The target is a tail fiber assembly protein from Enterobacter.

Target sequence: MLSLLNFMLCKADKDDVAKFGDYADGIQFLKSEDGIKWYDAQKEFSSTTLKIAYIASGLVAAINSDVSKLFPINMSVIEVDSLPENCTAENITNGSWKVDGGQVVYSPRTEEVISE

Starting minibinder: ERRFFLKEARPRPLRRERNERRFHVELLFEDDDGREYVVEVTVDLIKFGDRWLITSIDVENSPSAPGFDPEDLPIGSFFPYINELLD

Every structure here is a computer model, and whether a mutation strengthens, weakens or preserves binding is calculated rather than measured.

The first mutant combines L53Y and P63T, and predicted binding improves. On the binder's fourth strand, Y53 lies against the target's F20, I27 and Y39, just as leucine did. Loop position 63 has no lasting contact before or after, so the likelier explanation is that a broad ring covers this greasy, aromatic patch better. Both mutations are carried forward.

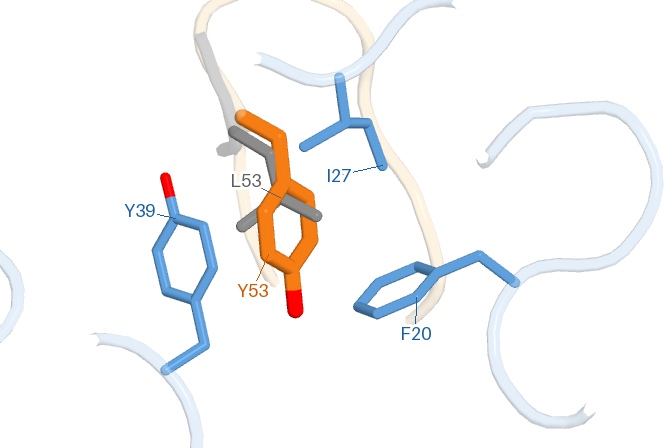
L53Y beside the target's F20, I27 and Y39, with the old side chain gray, the new one orange and target residues blue. In every panel, a dashed line is a polar contact in that particular model; some don't hold up in repeat predictions, and the text doesn't count them.

With R3T and T55L, the modelled grip on the target loosens. The binder's loop residue T3 meets the target's I55 and S57, where arginine only grazed S57, and L55 on the fourth strand adds the target's I27. Elsewhere, the binder's P74 loses the target's A61 and M75, which may outweigh those gains.

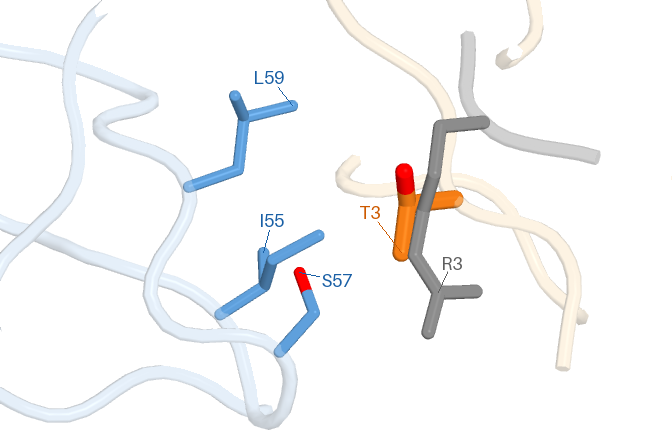
R3T with the target's I55, S57 and L59.

The G76I and F79W mutant should bind less tightly than the best design so far. Both sit in the binder's helix. I76 settles against the target's F71 and M75, which glycine hardly reached, while W79 gains hydrogen bonds to the target's backbone at S68 and K69 but gives up F71. Two larger side chains may be more than this surface comfortably accommodates.

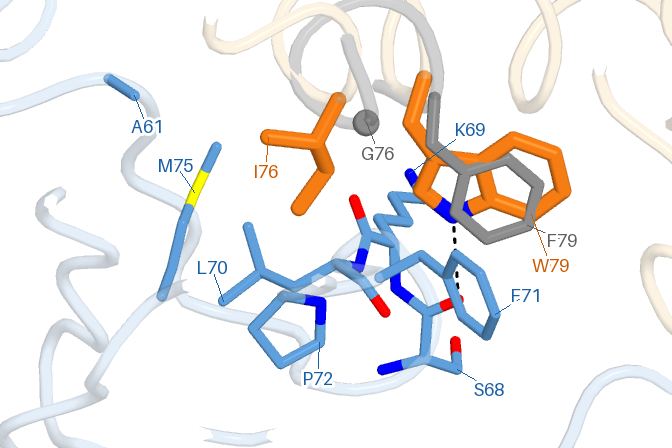
G76I and F79W near the target's S68, K69, L70, F71 and M75.

Relative to the best design so far, F5P with F79E seems to leave complex formation unaffected. On the binder's first strand, P5 keeps the target's G95 and R109 and trades L59 for N94. E79 retains phenylalanine's neighbors, the target's K69, L70 and F71. New salt bridges, from the binder's E1 and D32 to the target's K98 and R109, may offset the missing rings. Neither mutation is kept.

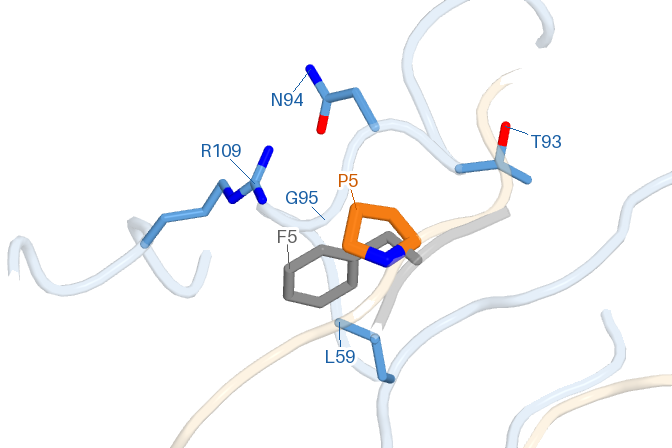
F5P beside the target's L59, N94, G95 and R109.

Computed binding with D32L and Y53F worsens. The binder's F53 touches the same target residues as tyrosine, and L32, in a loop, still rests against the target's R109. Removing a negative charge beside an arginine is a plausible cost, though the tyrosine's hydroxyl disappears at the same time.

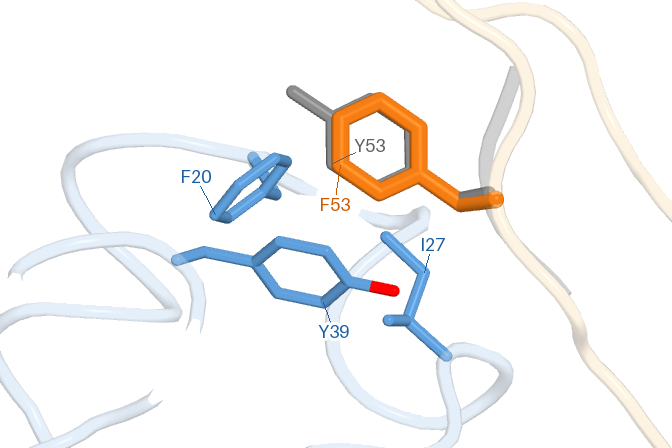
Y53F with the target's F20, I27 and Y39.

The predicted grip of the F5Y and S77K mutant loosens sharply. The binder's Y5 swaps the target's L59 for N94. In the helix, S77 had formed a hydrogen bond to the backbone of the target's A61, and lysine merely leans against that residue. A long, charged side chain may fit poorly where a small hydroxyl did, but Y5 could share the blame.

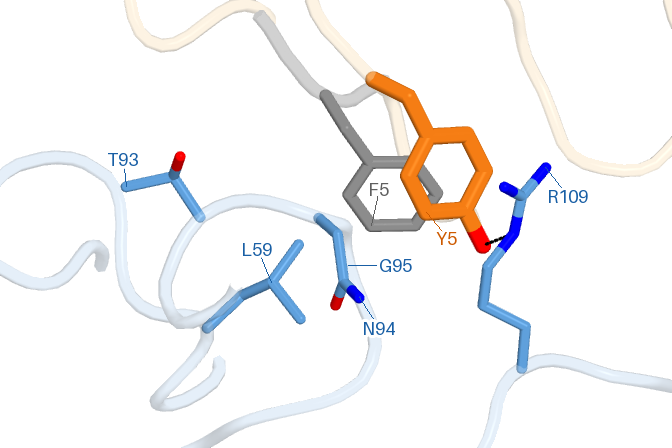
F5Y near the target's L59, N94, G95 and R109.

The F4Y and N19D mutant should bind about as well as the best design so far. Both are binder loop positions: residue 4 only brushes the target's L59 with either ring, and residue 19 stays clear of the interface. Neither mutation is adopted.

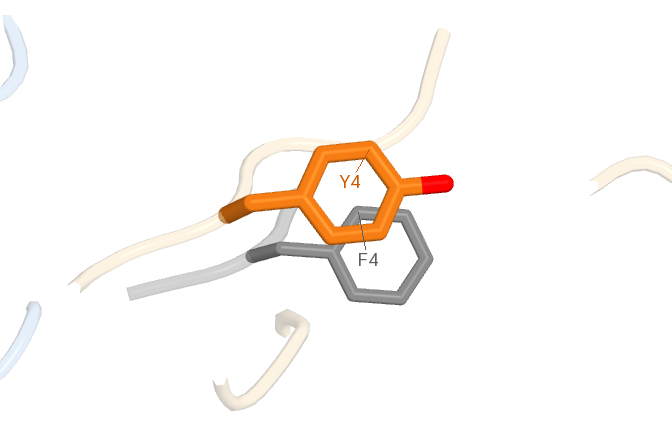
F4Y, with no target residue close enough to be drawn.

Together, D32F and P74T seem to disfavor complex formation strongly. The binder's F32 adds the target's G95 to its contact with R109, and loop residue T74 keeps proline's partners, the target's I55, A61 and M75. These contacts do not explain such a drop. The lost charge beside R109 could matter, as could losing the proline that stiffens the approach to the helix.

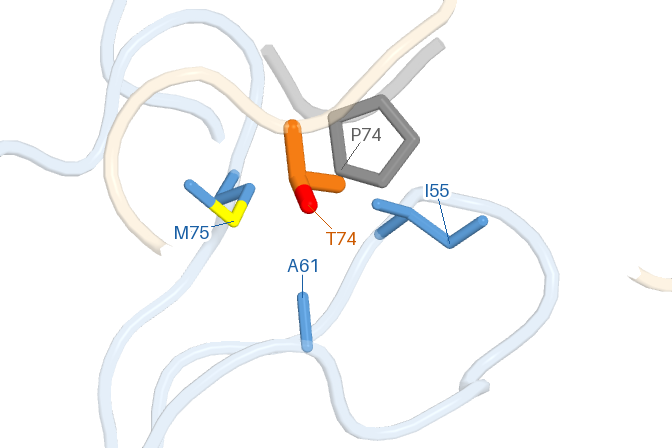
P74T against the target's I55, A61 and M75.

Predicted binding with I54V and N83Y holds. On the binder's fourth strand, V54 preserves the backbone pairing with the target's Q28 and the contact with F71, and its backbone adds a hydrogen bond to Y39. In the helix, Y83 loses asparagine's hydrogen bond to the target's K69, while the binder's E84 gains a salt bridge to that lysine. The changes may cancel, and neither mutation is kept.

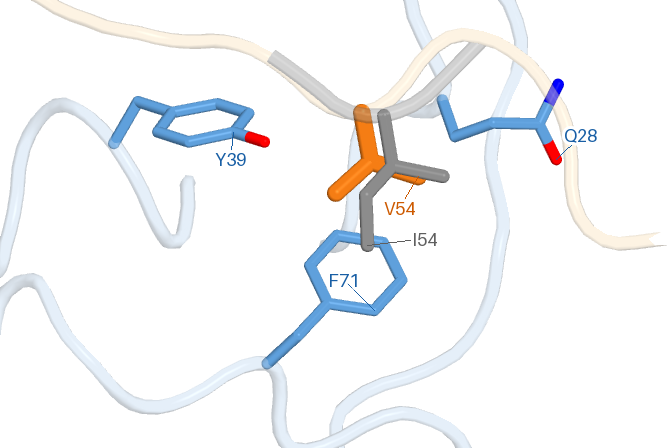
I54V with the target's Q28, Y39 and F71.

With D31P and Y53F, the modelled grip neither tightens nor loosens. Proline, on the binder's second strand, removes a backbone hydrogen bond to the target's R109, and F53 again covers the target's F20, I27 and Y39. The tyrosine's hydroxyl therefore looks dispensable, which points toward D32L as the trouble in the earlier Y53F mutant. The best design so far stands.

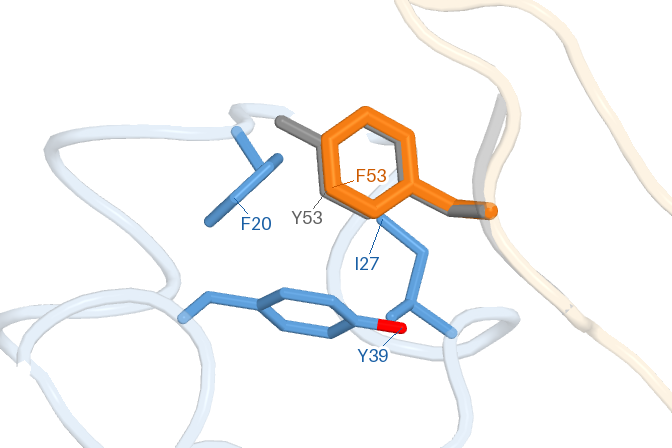
Y53F beside the target's F20, I27 and Y39.

The D31K and Y53G mutant should bind far less tightly than the best design so far. The binder's K31 loses the backbone bond to the target's R109, and G53 abandons the target's F20 and Y39 and scarcely reaches I27. Since losing that bond was tolerated in the D31P mutant, the emptied hydrophobic patch is the stronger suspect, although a lysine near R109 may also hurt.

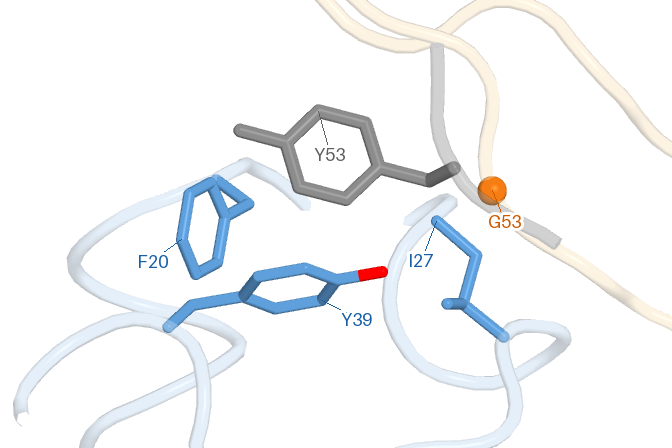
Y53G with the target's F20, I27 and Y39.

Relative to the best design so far, F5W with D31E seems to favor complex formation. The binder's W5 lies against the target's N94, G95 and R109, leaving L59. E31 has no lasting contact, but neighboring D32 gains a hydrogen bond to the target's T110. Tryptophan's wide, flat ring plausibly suits both the exposed backbone at a glycine and an arginine's flat, charged tip, though the two mutations cannot be separated. Both are carried forward.

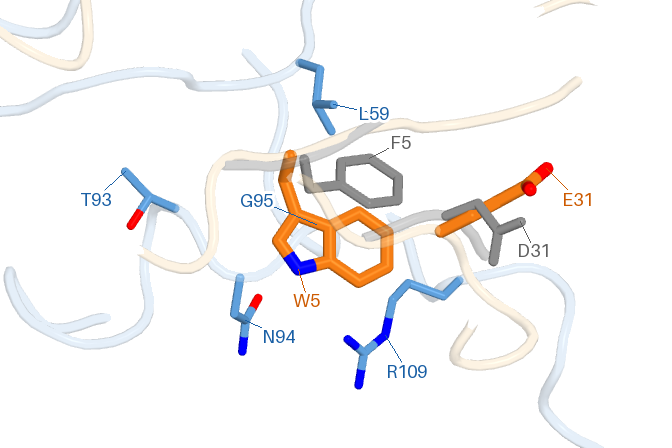
F5W and D31E, with the target's L59, N94, G95 and R109.

Computed binding with V38I and N83Y worsens. Position 38, on the binder's third strand, makes no lasting target contact, and Y83 rests against the target's K69 as asparagine did. The contacts offer no explanation for the decline.

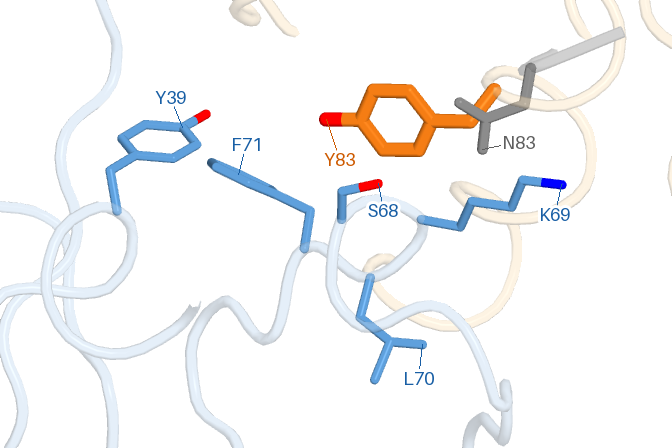
N83Y near the target's S68, K69, L70 and F71.

The predicted grip of the F4Q and I46A mutant loosens greatly. The binder's residue 4 still only skims the target's L59. On the third strand, I46 had spanned the target's Y23 and I27, but alanine reaches only Y23, and the binder's T55 loses its backbone hydrogen bond to the target's Q28. A gap in the hydrophobic packing is the likeliest cause.

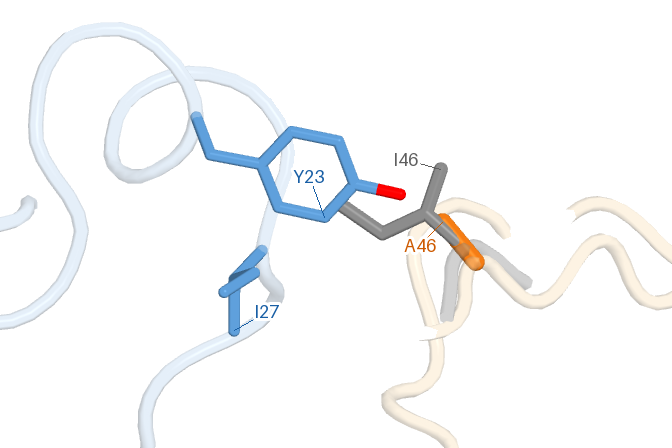
I46A beside the target's Y23 and I27.

The E1D and Y53R mutant should bind much less tightly than the best design so far. At the binder's N-terminus, the shorter aspartate loses glutamate's salt bridge to the target's K98. R53 still touches the target's F20, I27 and Y39, but it brings a charge into a largely nonpolar patch. Reaching the same residues is probably not enough when the chemistry is mismatched.

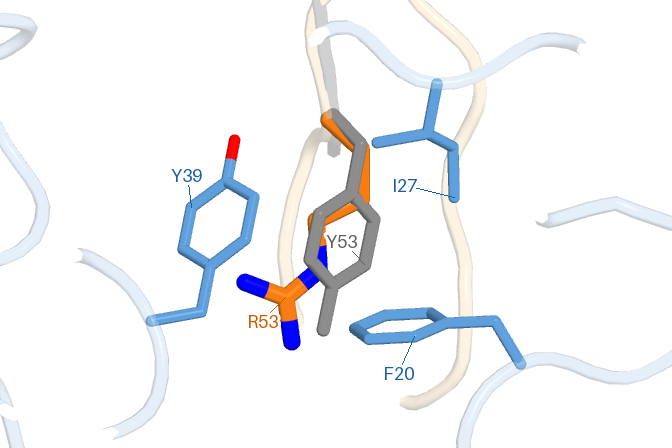
Y53R against the target's F20, I27 and Y39.

In the model, W5Y with P74M disfavors complex formation. The binder's Y5 keeps tryptophan's partners and adds a hydrogen bond to the target's R109, while M74 exchanges the target's M75 for L59. The binder's D32 also loses its hydrogen bond to the target's T110. A smaller ring or a more flexible loop could each be responsible.

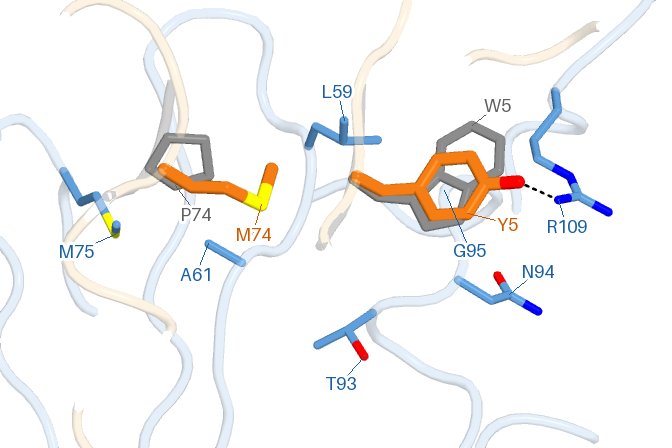
W5Y and P74M, with the target's L59, A61, M75, G95 and R109.

Predicted binding with E1S and R3N holds. The binder's S1 loses the salt bridge to the target's K98. N3 gives up arginine's hydrogen bonds to the target's G95 and S107, but gains one to S57 and removes a positive charge close to K98, perhaps an even trade. This also suggests that Y53R, more than the lost salt bridge, set back the E1D mutant. Neither mutation is retained.

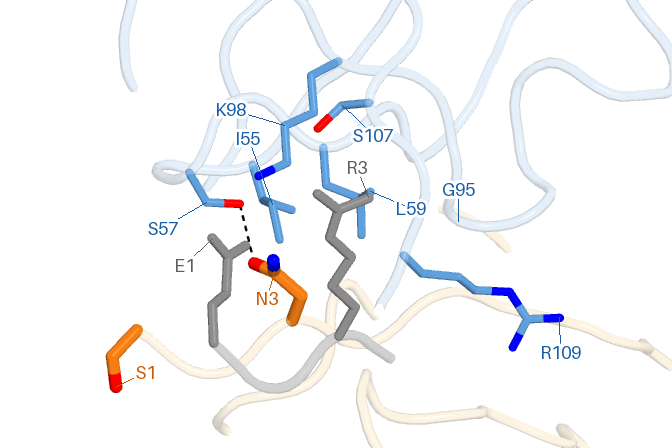
E1S and R3N near the target's S57, L59, G95, K98 and S107.

The best design overall carries F5W, D31E, L53Y and P63T. It is predicted to bind far better than the start, with a confidently modelled interface.

Final sequence: ERRFWLKEARPRPLRRERNERRFHVELLFEEDDGREYVVEVTVDLIKFGDRWYITSIDVENSTSAPGFDPEDLPIGSFFPYINELLD

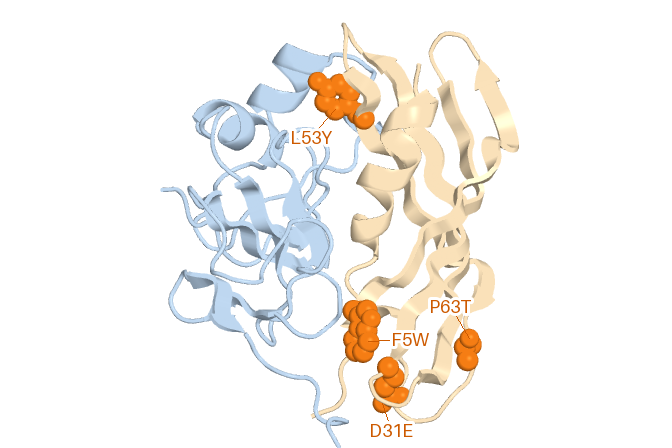
The final complex, with the target pale blue, the binder pale orange and the side chains that differ from the start as orange spheres.

The predictions favor a binder that fills the target's hydrophobic patch at F20, Y23, I27 and Y39, using an aromatic ring at 53, a bulky nonpolar side chain such as isoleucine at 46, and F48 alongside. Next to these, the binder's residue 54, isoleucine or valine, pairs its backbone with the target's Q28. Around the target's G95, R109 and T110, the favored combination is tryptophan at binder position 5 and aspartate at 32. The binder's P74 and S77 are worth keeping against the target's A61, and its F79 covers the target's K69 to F71, though glutamate was tolerated there in one mutant.

Because the mutations came in pairs, individual blame remains an inference. Still, the predictions argue against shrinking the binder's 46, putting glycine or arginine at 53, making 32 hydrophobic, replacing P74, or crowding the helix at 76, 77 and 79 with larger side chains.